Scientist: The target is a heavy-metal-associated domain-containing protein from Bacillota, possibly just one domain of it, and the binder is a nanobody.

Target sequence: MNKILLINRLNPDDVSEERHRIFFMIGDMKNPDTENKLIDVLHNSNLIEAQDLVLKYNGIELYITIKDIPTIVKLLCDNGFSIYGVYHPYNPEG

Starting nanobody: QVQLQESGGGLVQPGGSLRLSCAASGFSVGDHDMYWVRQAPGEGREWVSVIKSEGNPTYYADSVKGRFTIARDNVKNTLYLLMDSLKSDDTAVYYCAALIYTPEDDGYRFHWGQGTQVTVSS

Modelled complex:
């Protein structure tokens, strides 16, 4: 069965407190050291609630505001992670 | 229903030992990555240790390496943290967590216990 990836356009002018599911595509995720460090950095940052984190094969999905995105990007880059994409996935099922 | 319940915390003198337990239901601890995470008063969360589902490799934060041991008993469906050579800096609420696949998210979510208090004090 083929999957079709649908994404919403990110609005960088959105300064609201509305939270969205934002996926960060991270390099080297098959390395358990990278996965462990990613989880450690995010848990220790206190920028997200623990339940707002979904680990995926090639990255991590966070339930955050649009204005949080640059802060998360900076955190990940400062800790040595490679970011290959930042997406707002659309879920047509609901 | 996924549930995690920690126990075994308490007051202990520096240099002492404790064993924390995390009883799990609704999933098998042997099939999932299992974590210990702690939070000291006024501080953020600090991951302590993980035992991975594949091959049972274990990983530890530098602050606890050589003193703490993570283990699991798949028959009792229970995760353990064996803590030796305790220091005042180890004072925290200790949480058990599991990464569990959630089909609706097409990804793994953390499920958390309520925590157990460890206090290391003279």
């Amino acid at each position: 069965m083929n999957k079709i990836l649908l994404i919403n356009r990110l609005n960088p002018d959105d300064v609201s407190e509305e939270r969205h599911r934002i996926f960060f595509m991270i390099g080297d995720m098959k390395n358990p050291d990278t996965e462990n460090k990613l989880i450690d950095v995010l848990h220790n940052s206190n920028l997200i609630e623990a339940q707002d984190l979904v680990l995926k094969y090639n990255g991590i999905e966070l339930y955050i505001t649009i204005k949080d995105i640059p802060t998360i990007v900076k955190l990940l880059c400062d800790n040595g992670f490679s970011i290959y994409g930042v997406y707002h996935p659309y879920n047509p099922e609901g | 229903q996924v549930q995690l319940q920690e126990s075994g915390g308490g007051l202990v003198q520096p240099g002492g030992s404790l064993r924390l337990s995390c009883a799990a239901s609704g999933f098998s601890v042997g099939d999932h990555d299992m974590y210990w995470v702690r939070q000291a008063p006024g501080e953020g969360r600090e991951w302590v240790s993980v035992i991975k589902s594949e091959g049972n490799p274990t990983y530890y934060a530098d602050s606890v390496k050589g003193r703490f041991t993570i283990a699991r008993d798949n028959v009792k469906n229970t995760l353990y943290l064996l803590m030796d050579s305790l220091k005042s800096d180890d004072t925290a609420v200790y949480y058990c967590a599991a990464l569990i696949y959630t089909p609706e998210d097409d990804g793994y979510r953390f499920h958390w216990g309520q925590g157990t208090q460890v206090t290391v004090s003279s």

How does it sit?

Colleague: Its CDR3 loop runs along a target strand containing Val54, Leu55 and Lys56, while CDR1, CDR2 and framework residues meet the target's helical surface around Glu35, Ile39 and His43. Numbering is sequential along each chain, with no antibody scheme. The structures, and every verdict on whether binding rises, falls or holds, are computed rather than measured.

Scientist: What does p.Asp105Met do to the nanobody?

Colleague: In CDR3, Asp105 rests against target Val54, makes a backbone hydrogen bond to Lys56 and lies near the like-charged Glu61. Computed binding goes up, making this mutant the reference, the design we build on and compare against. Methionine keeps the first two contacts and adds target Arg21. Extra packing may help, though contacts also shift elsewhere.

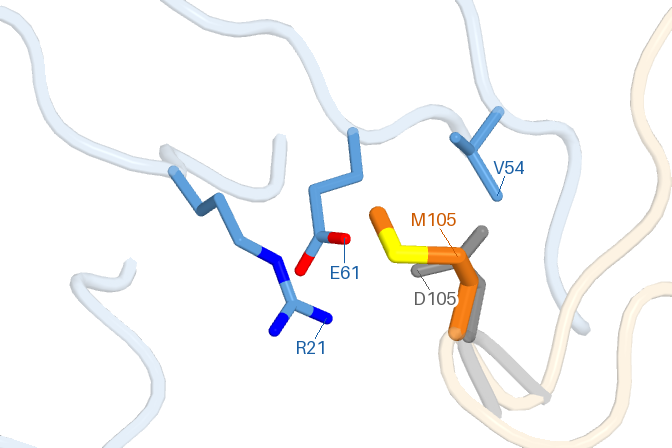
The p.Asp105Met site with target Arg21, Val54 and Glu61, showing the old side chain gray, the new orange and target residues blue. In every panel, a dashed line is a polar contact in that particular model; the text follows the consensus of the predictions, so the two can differ.

Scientist: And p.Tyr35Arg?

Colleague: In this reference, CDR1's Tyr35 only grazes target Glu35 and Asn36. The substitution is predicted to be advantageous and is carried forward. Arginine forms a salt bridge with target Glu35 and a hydrogen bond to Asn36, so its long, positive side chain seems to suit this polar patch.

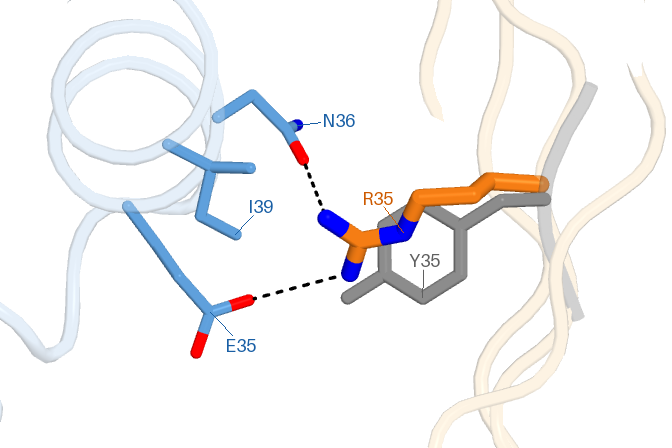
The p.Tyr35Arg site with target Glu35, Asn36 and Ile39.

Scientist: What about p.Arg109Tyr?

Colleague: Arg109 in CDR3 hydrogen-bonds to the backbone of target Gln51 and leans against both Gln51 and Val54. Predicted affinity is far lower, so arginine stays. Tyrosine retains the contacts with target Gln51 but loses Val54; that loss, or the missing positive charge, may be responsible.

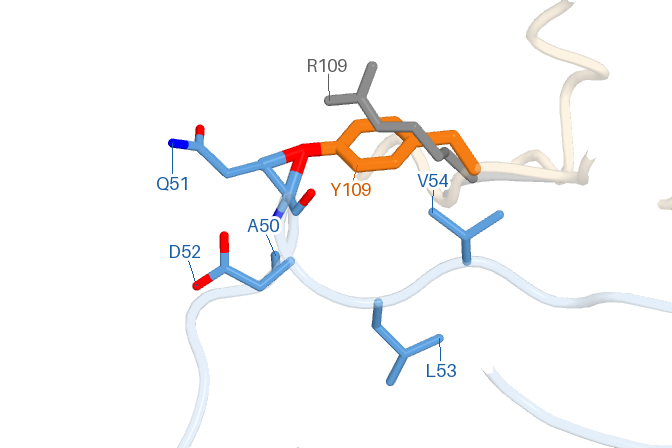
The p.Arg109Tyr site beside target residues Ala50 through Val54.

Scientist: Suppose we combine p.Gly107Trp and p.Phe110Met?

Colleague: Both are in CDR3. Gly107 skims the target strand, and Phe110 contacts target Ile39 and Leu53. The mutant scores far below the reference. It cannot be placed reliably, so its contacts are unknown. Tryptophan might crowd the strand, or methionine might fit less well than the ring, but their effects cannot be separated.

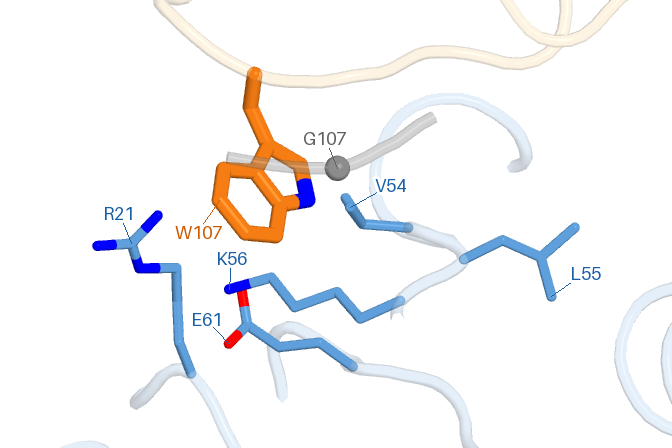
The p.Gly107Trp site, overlaid on the reference pose, with target Val54, Leu55 and Lys56.

Scientist: How do p.Gly30Ile and p.Arg35Tyr fare together?

Colleague: In CDR1, Gly30 has no consistent target contact, while Arg35 bonds to target Glu35 and Asn36. Computed binding goes down, and neither is kept. Isoleucine finds no partner, and tyrosine merely brushes target Asn36 and Ile39. Losing arginine's polar bonds is a plausible cause, though this pair does not isolate it.

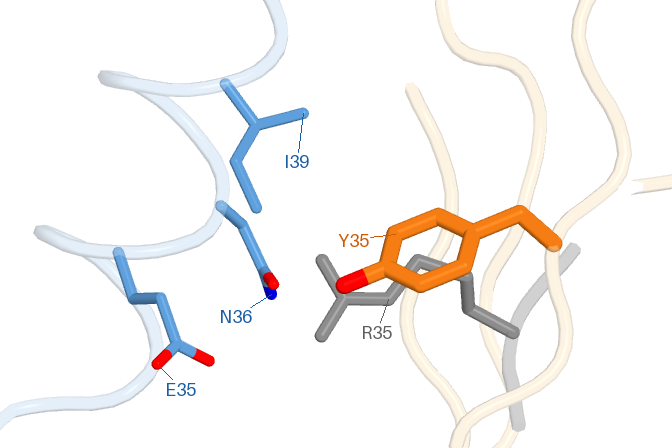
The p.Arg35Tyr site with target Glu35, Asn36 and Ile39.

Scientist: What happens with p.His32Asn?

Colleague: His32 in CDR1 makes no lasting contact with the target. The substitution is predicted to be tolerated, leaving the reference unchanged. Asparagine is equally unengaged, which probably explains the indifference.

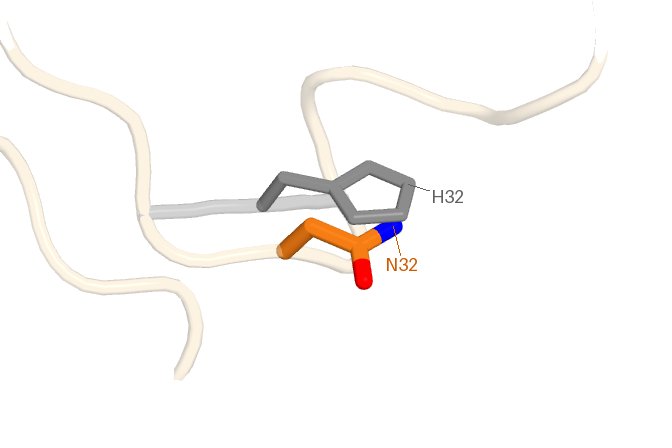
The p.His32Asn site, with no target residue near enough to draw.

Scientist: And p.Tyr101Trp?

Colleague: Although in CDR3, Tyr101 has no regular target partner. The mutant scores about level with the reference and is not adopted. The larger ring apparently finds nothing to hold either.

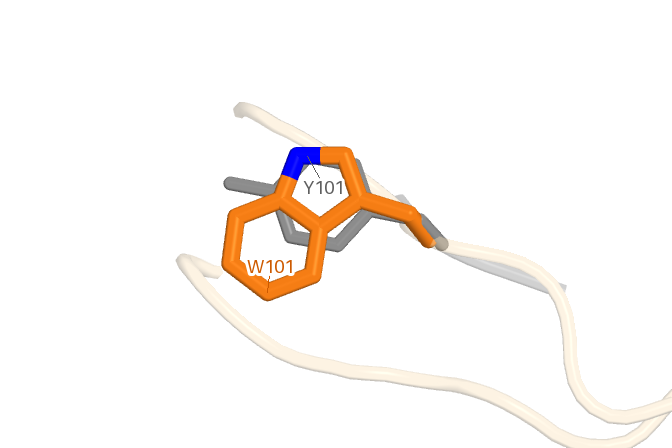
The p.Tyr101Trp site, with no target residue within drawing range.

Scientist: What of p.Glu104Tyr with p.Met105Asp?

Colleague: CDR3's Glu104 lightly touches target Arg21, and Met105 contacts target Arg21, Val54 and Lys56. Predicted affinity is about the same, so the reference stands. Tyrosine makes no stable contact, while aspartate keeps target Val54 and Lys56 and forms a salt bridge with Arg21. Charge pairing may compensate for methionine's packing.

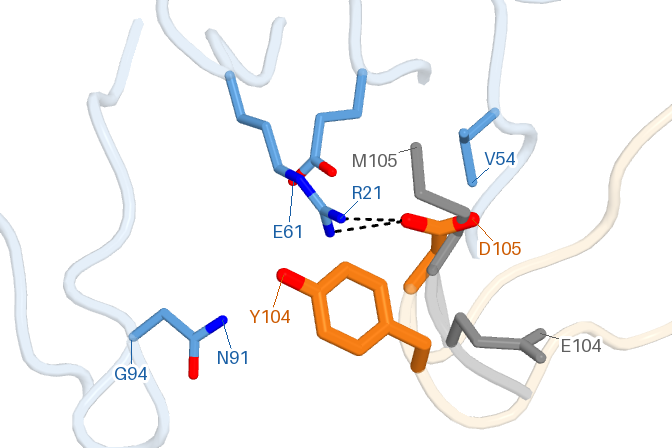
The p.Glu104Tyr and p.Met105Asp sites with target residues including Arg21, Val54 and Glu61.

Scientist: And p.Leu99Phe with p.Met105Asp?

Colleague: Leu99 in CDR3 sits against target Leu55, and Met105 has the contacts just described. This pair is expected to enhance affinity and becomes the reference. Phenylalanine spans target Ile39, Leu53 and Leu55, while aspartate keeps target Val54 and Lys56 but not Arg21. Binder Phe110 shifts its packing from target Ile39 and Leu53 to His43 and Ala50. Binder Arg109 gains a salt bridge to target Asp52, and binder Lys52 loses its own to target Glu35. Fuller coverage of the hydrophobic patch may explain the gain, although neither substitution is isolated.

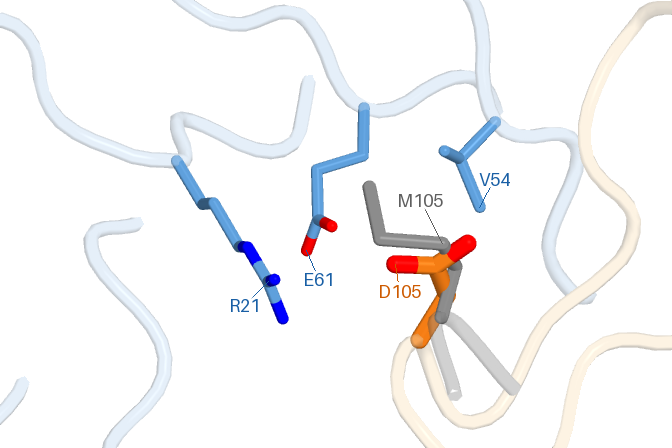
The p.Met105Asp site with target Arg21, Val54 and Glu61.

Scientist: What comes of p.Arg35Tyr plus p.Gly55Glu?

Colleague: Binder Arg35 holds target Glu35 and Asn36, whereas CDR2's Gly55 has no settled contact. Computed binding falls sharply, and the pair is dropped. No trustworthy arrangement emerges, so contacts cannot explain it. Removing a positive charge and adding a negative one may suit this acidic surface poorly.

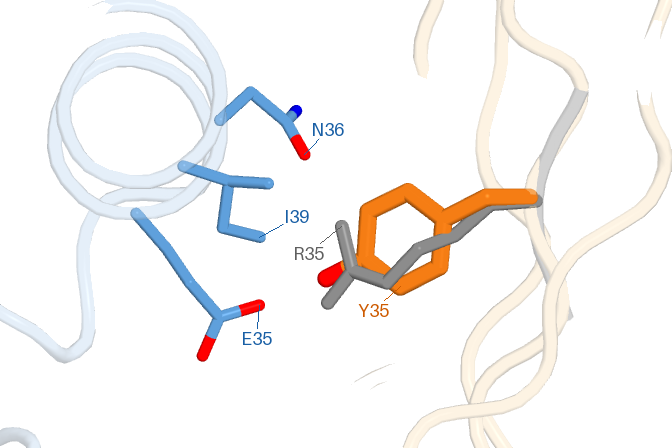
The p.Arg35Tyr site, overlaid on the reference pose, with target Glu35, Asn36 and Ile39.

Scientist: How about p.Tyr108Val?

Colleague: Tyr108 in CDR3 shares a backbone-to-backbone hydrogen bond with target Leu55. The substitution is predicted to be severely damaging. Valine keeps that bond and even adds packing there, but binder Phe99 loses target Leu53, binder Arg109 its salt bridge, and binder Phe110 target His43. Despite some new contacts elsewhere, this suggests tyrosine supports the loop's shape.

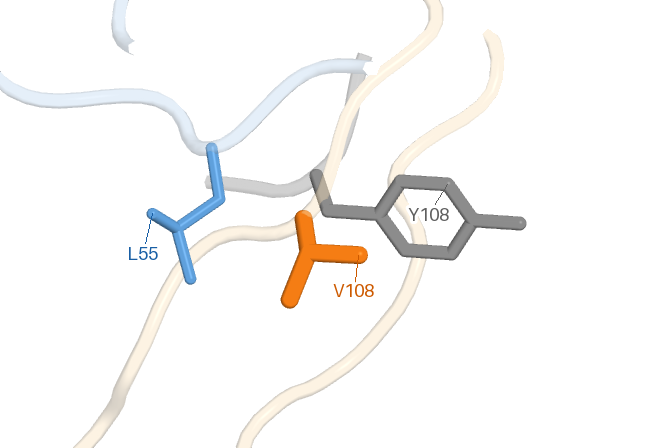
The p.Tyr108Val site with target Leu55.

Scientist: What does p.Gly30Ile do alone?

Colleague: Binder Gly30 still lacks a target partner. Computed binding holds steady, and glycine is retained. Isoleucine makes no persistent contact, which points to p.Arg35Tyr as the likely problem in their earlier pairing, albeit on a different reference.

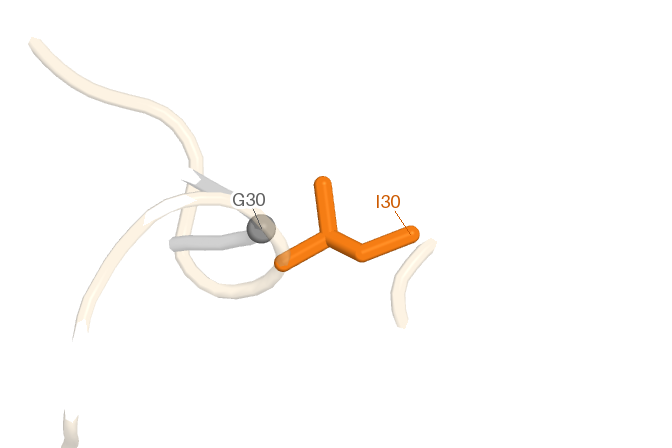
The p.Gly30Ile site, with no target residue close enough to show.

Scientist: And p.Gly55Pro?

Colleague: Binder Gly55 does not consistently engage the target. The mutant scores alongside the reference without replacing it. Proline finds no partner either, though framework Arg45 now meets target His43. CDR2 appears to accommodate the stiffer residue.

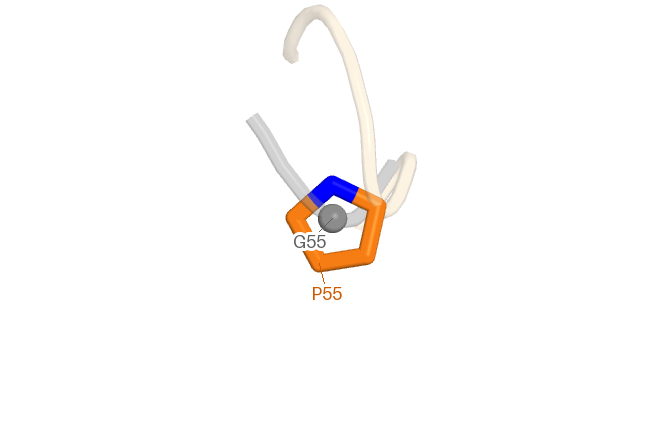
The p.Gly55Pro site, with no target residue in drawing range.

Scientist: What about p.Arg35His?

Colleague: This replaces the arginine bonded to target Glu35 and Asn36. Predicted affinity is much lower, and the mutant has no dependable placement. Histidine is shorter and mostly uncharged, so it probably cannot reproduce the salt bridge.

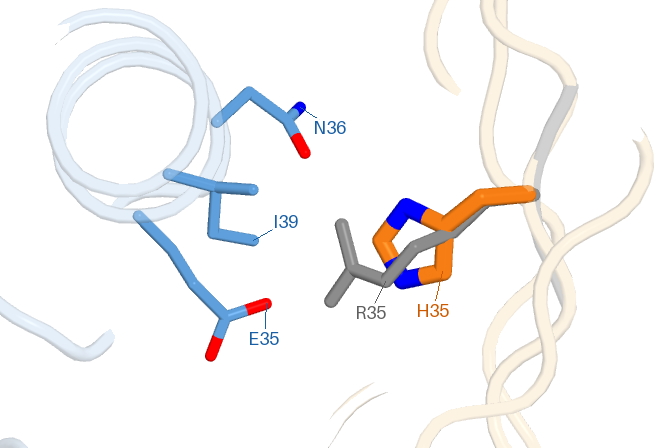
The p.Arg35His site, overlaid on the reference pose, with target Glu35, Asn36 and Ile39.

Scientist: How does p.Phe99Leu with p.Thr102Asp compare?

Colleague: In CDR3, Phe99 covers target Ile39, Leu53 and Leu55, while Thr102 has no regular contact. The mutant scores below the reference. Leucine reaches only target Leu55, aspartate stays unengaged, and the surrounding contacts largely revert, including loss of the bridge to target Asp52. Reduced hydrophobic coverage is a likely cause, but the added charge could contribute.

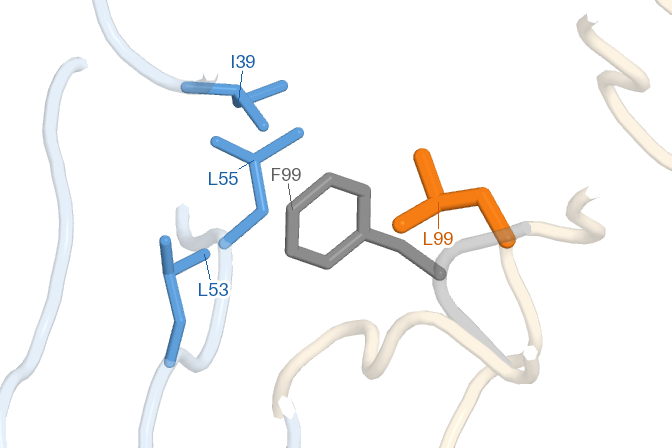
The p.Phe99Leu site with target Ile39, Leu53 and Leu55.

Scientist: And p.Arg35Thr?

Colleague: The arginine again starts out paired with target Glu35 and Asn36. This substitution is expected to reduce affinity and is not kept. Threonine scarcely reaches target Asn36, and several CDR3 contacts disappear. Polarity without length or charge seems insufficient.

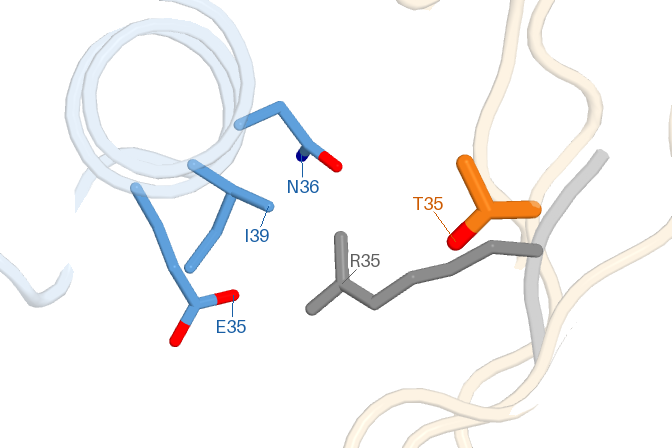
The p.Arg35Thr site with target Glu35, Asn36 and Ile39.

Scientist: What if p.Phe99Leu accompanies p.Arg109Gly?

Colleague: Binder Phe99 covers the hydrophobic patch, and binder Arg109 engages target Gln51, Asp52 and Val54, near the like-charged Arg21. Computed binding drops steeply, so both original residues stay. Leucine contacts only target Leu55, glycine just grazes target Leu53, and binder Phe110 loses its backbone hydrogen bond to that residue. Lost side-chain contacts and a more flexible loop could both matter.

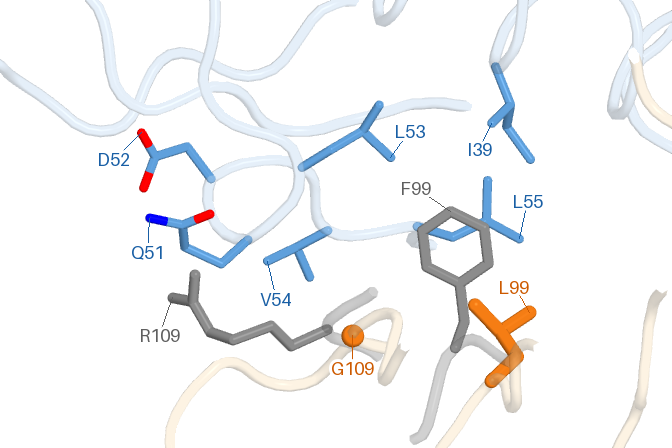
The p.Phe99Leu and p.Arg109Gly sites with target Ile39 and Gln51 through Leu55.

Scientist: What does p.Arg35Asn do?

Colleague: Binder Arg35 supplies the salt bridge to target Glu35 and the hydrogen bond to Asn36. The mutant scores far below the reference. Asparagine makes only glancing contact with target Asn36, and binder Arg109 loses its bridge too. Missing reach and charge probably matter, though the contacts do not explain why it fares worse than threonine.

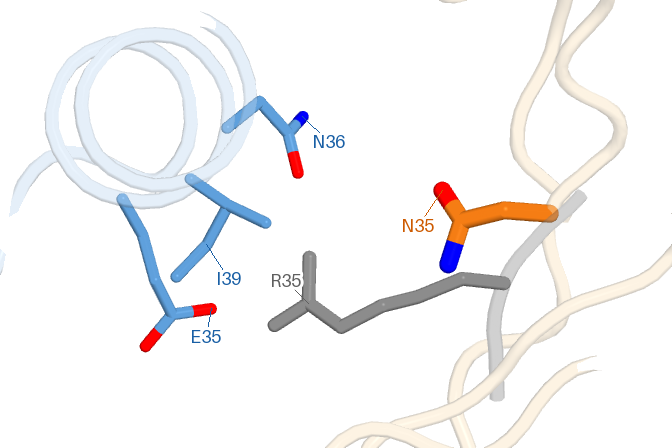
The p.Arg35Asn site with target Glu35, Asn36 and Ile39.

Scientist: Which design comes out best overall?

Colleague: The one carrying p.Tyr35Arg and p.Leu99Phe, with binder position 105 back at aspartate. Its predicted binding is far better than the starting design's, and its interface is modelled with confidence.

Final nanobody: QVQLQESGGGLVQPGGSLRLSCAASGFSVGDHDMRWVRQAPGEGREWVSVIKSEGNPTYYADSVKGRFTIARDNVKNTLYLLMDSLKSDDTAVYYCAAFIYTPEDDGYRFHWGQGTQVTVSS

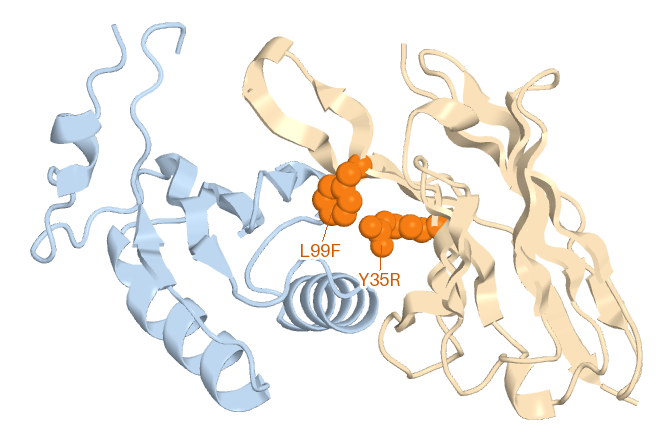
The final complex, with the target pale blue, the binder pale orange and side chains that differ from the start as orange spheres.

Scientist: So what does this target want from a binder?

Colleague: The predictions favor a long, positive arginine at binder position 35, facing target Glu35 and Asn36, and another at 109, beside target Gln51, Asp52 and Val54. They also favor designs with phenylalanine at binder position 99, covering target Ile39, Leu53 and Leu55, though that evidence comes from paired substitutions. Binder Tyr108 and Phe110 pair their backbones with the target and appear worth preserving. Binder position 105 accepts aspartate or methionine, and the single substitutions at 30, 32, 55 and 101 make little difference.

The predictions argue against neutral replacements for either arginine, valine at binder position 108, and combining tryptophan at 107 with methionine at 110. They favor a CDR3 that keeps its fit along the strand, with aromatic coverage of the hydrophobic patch and positive charges reaching the nearby acids.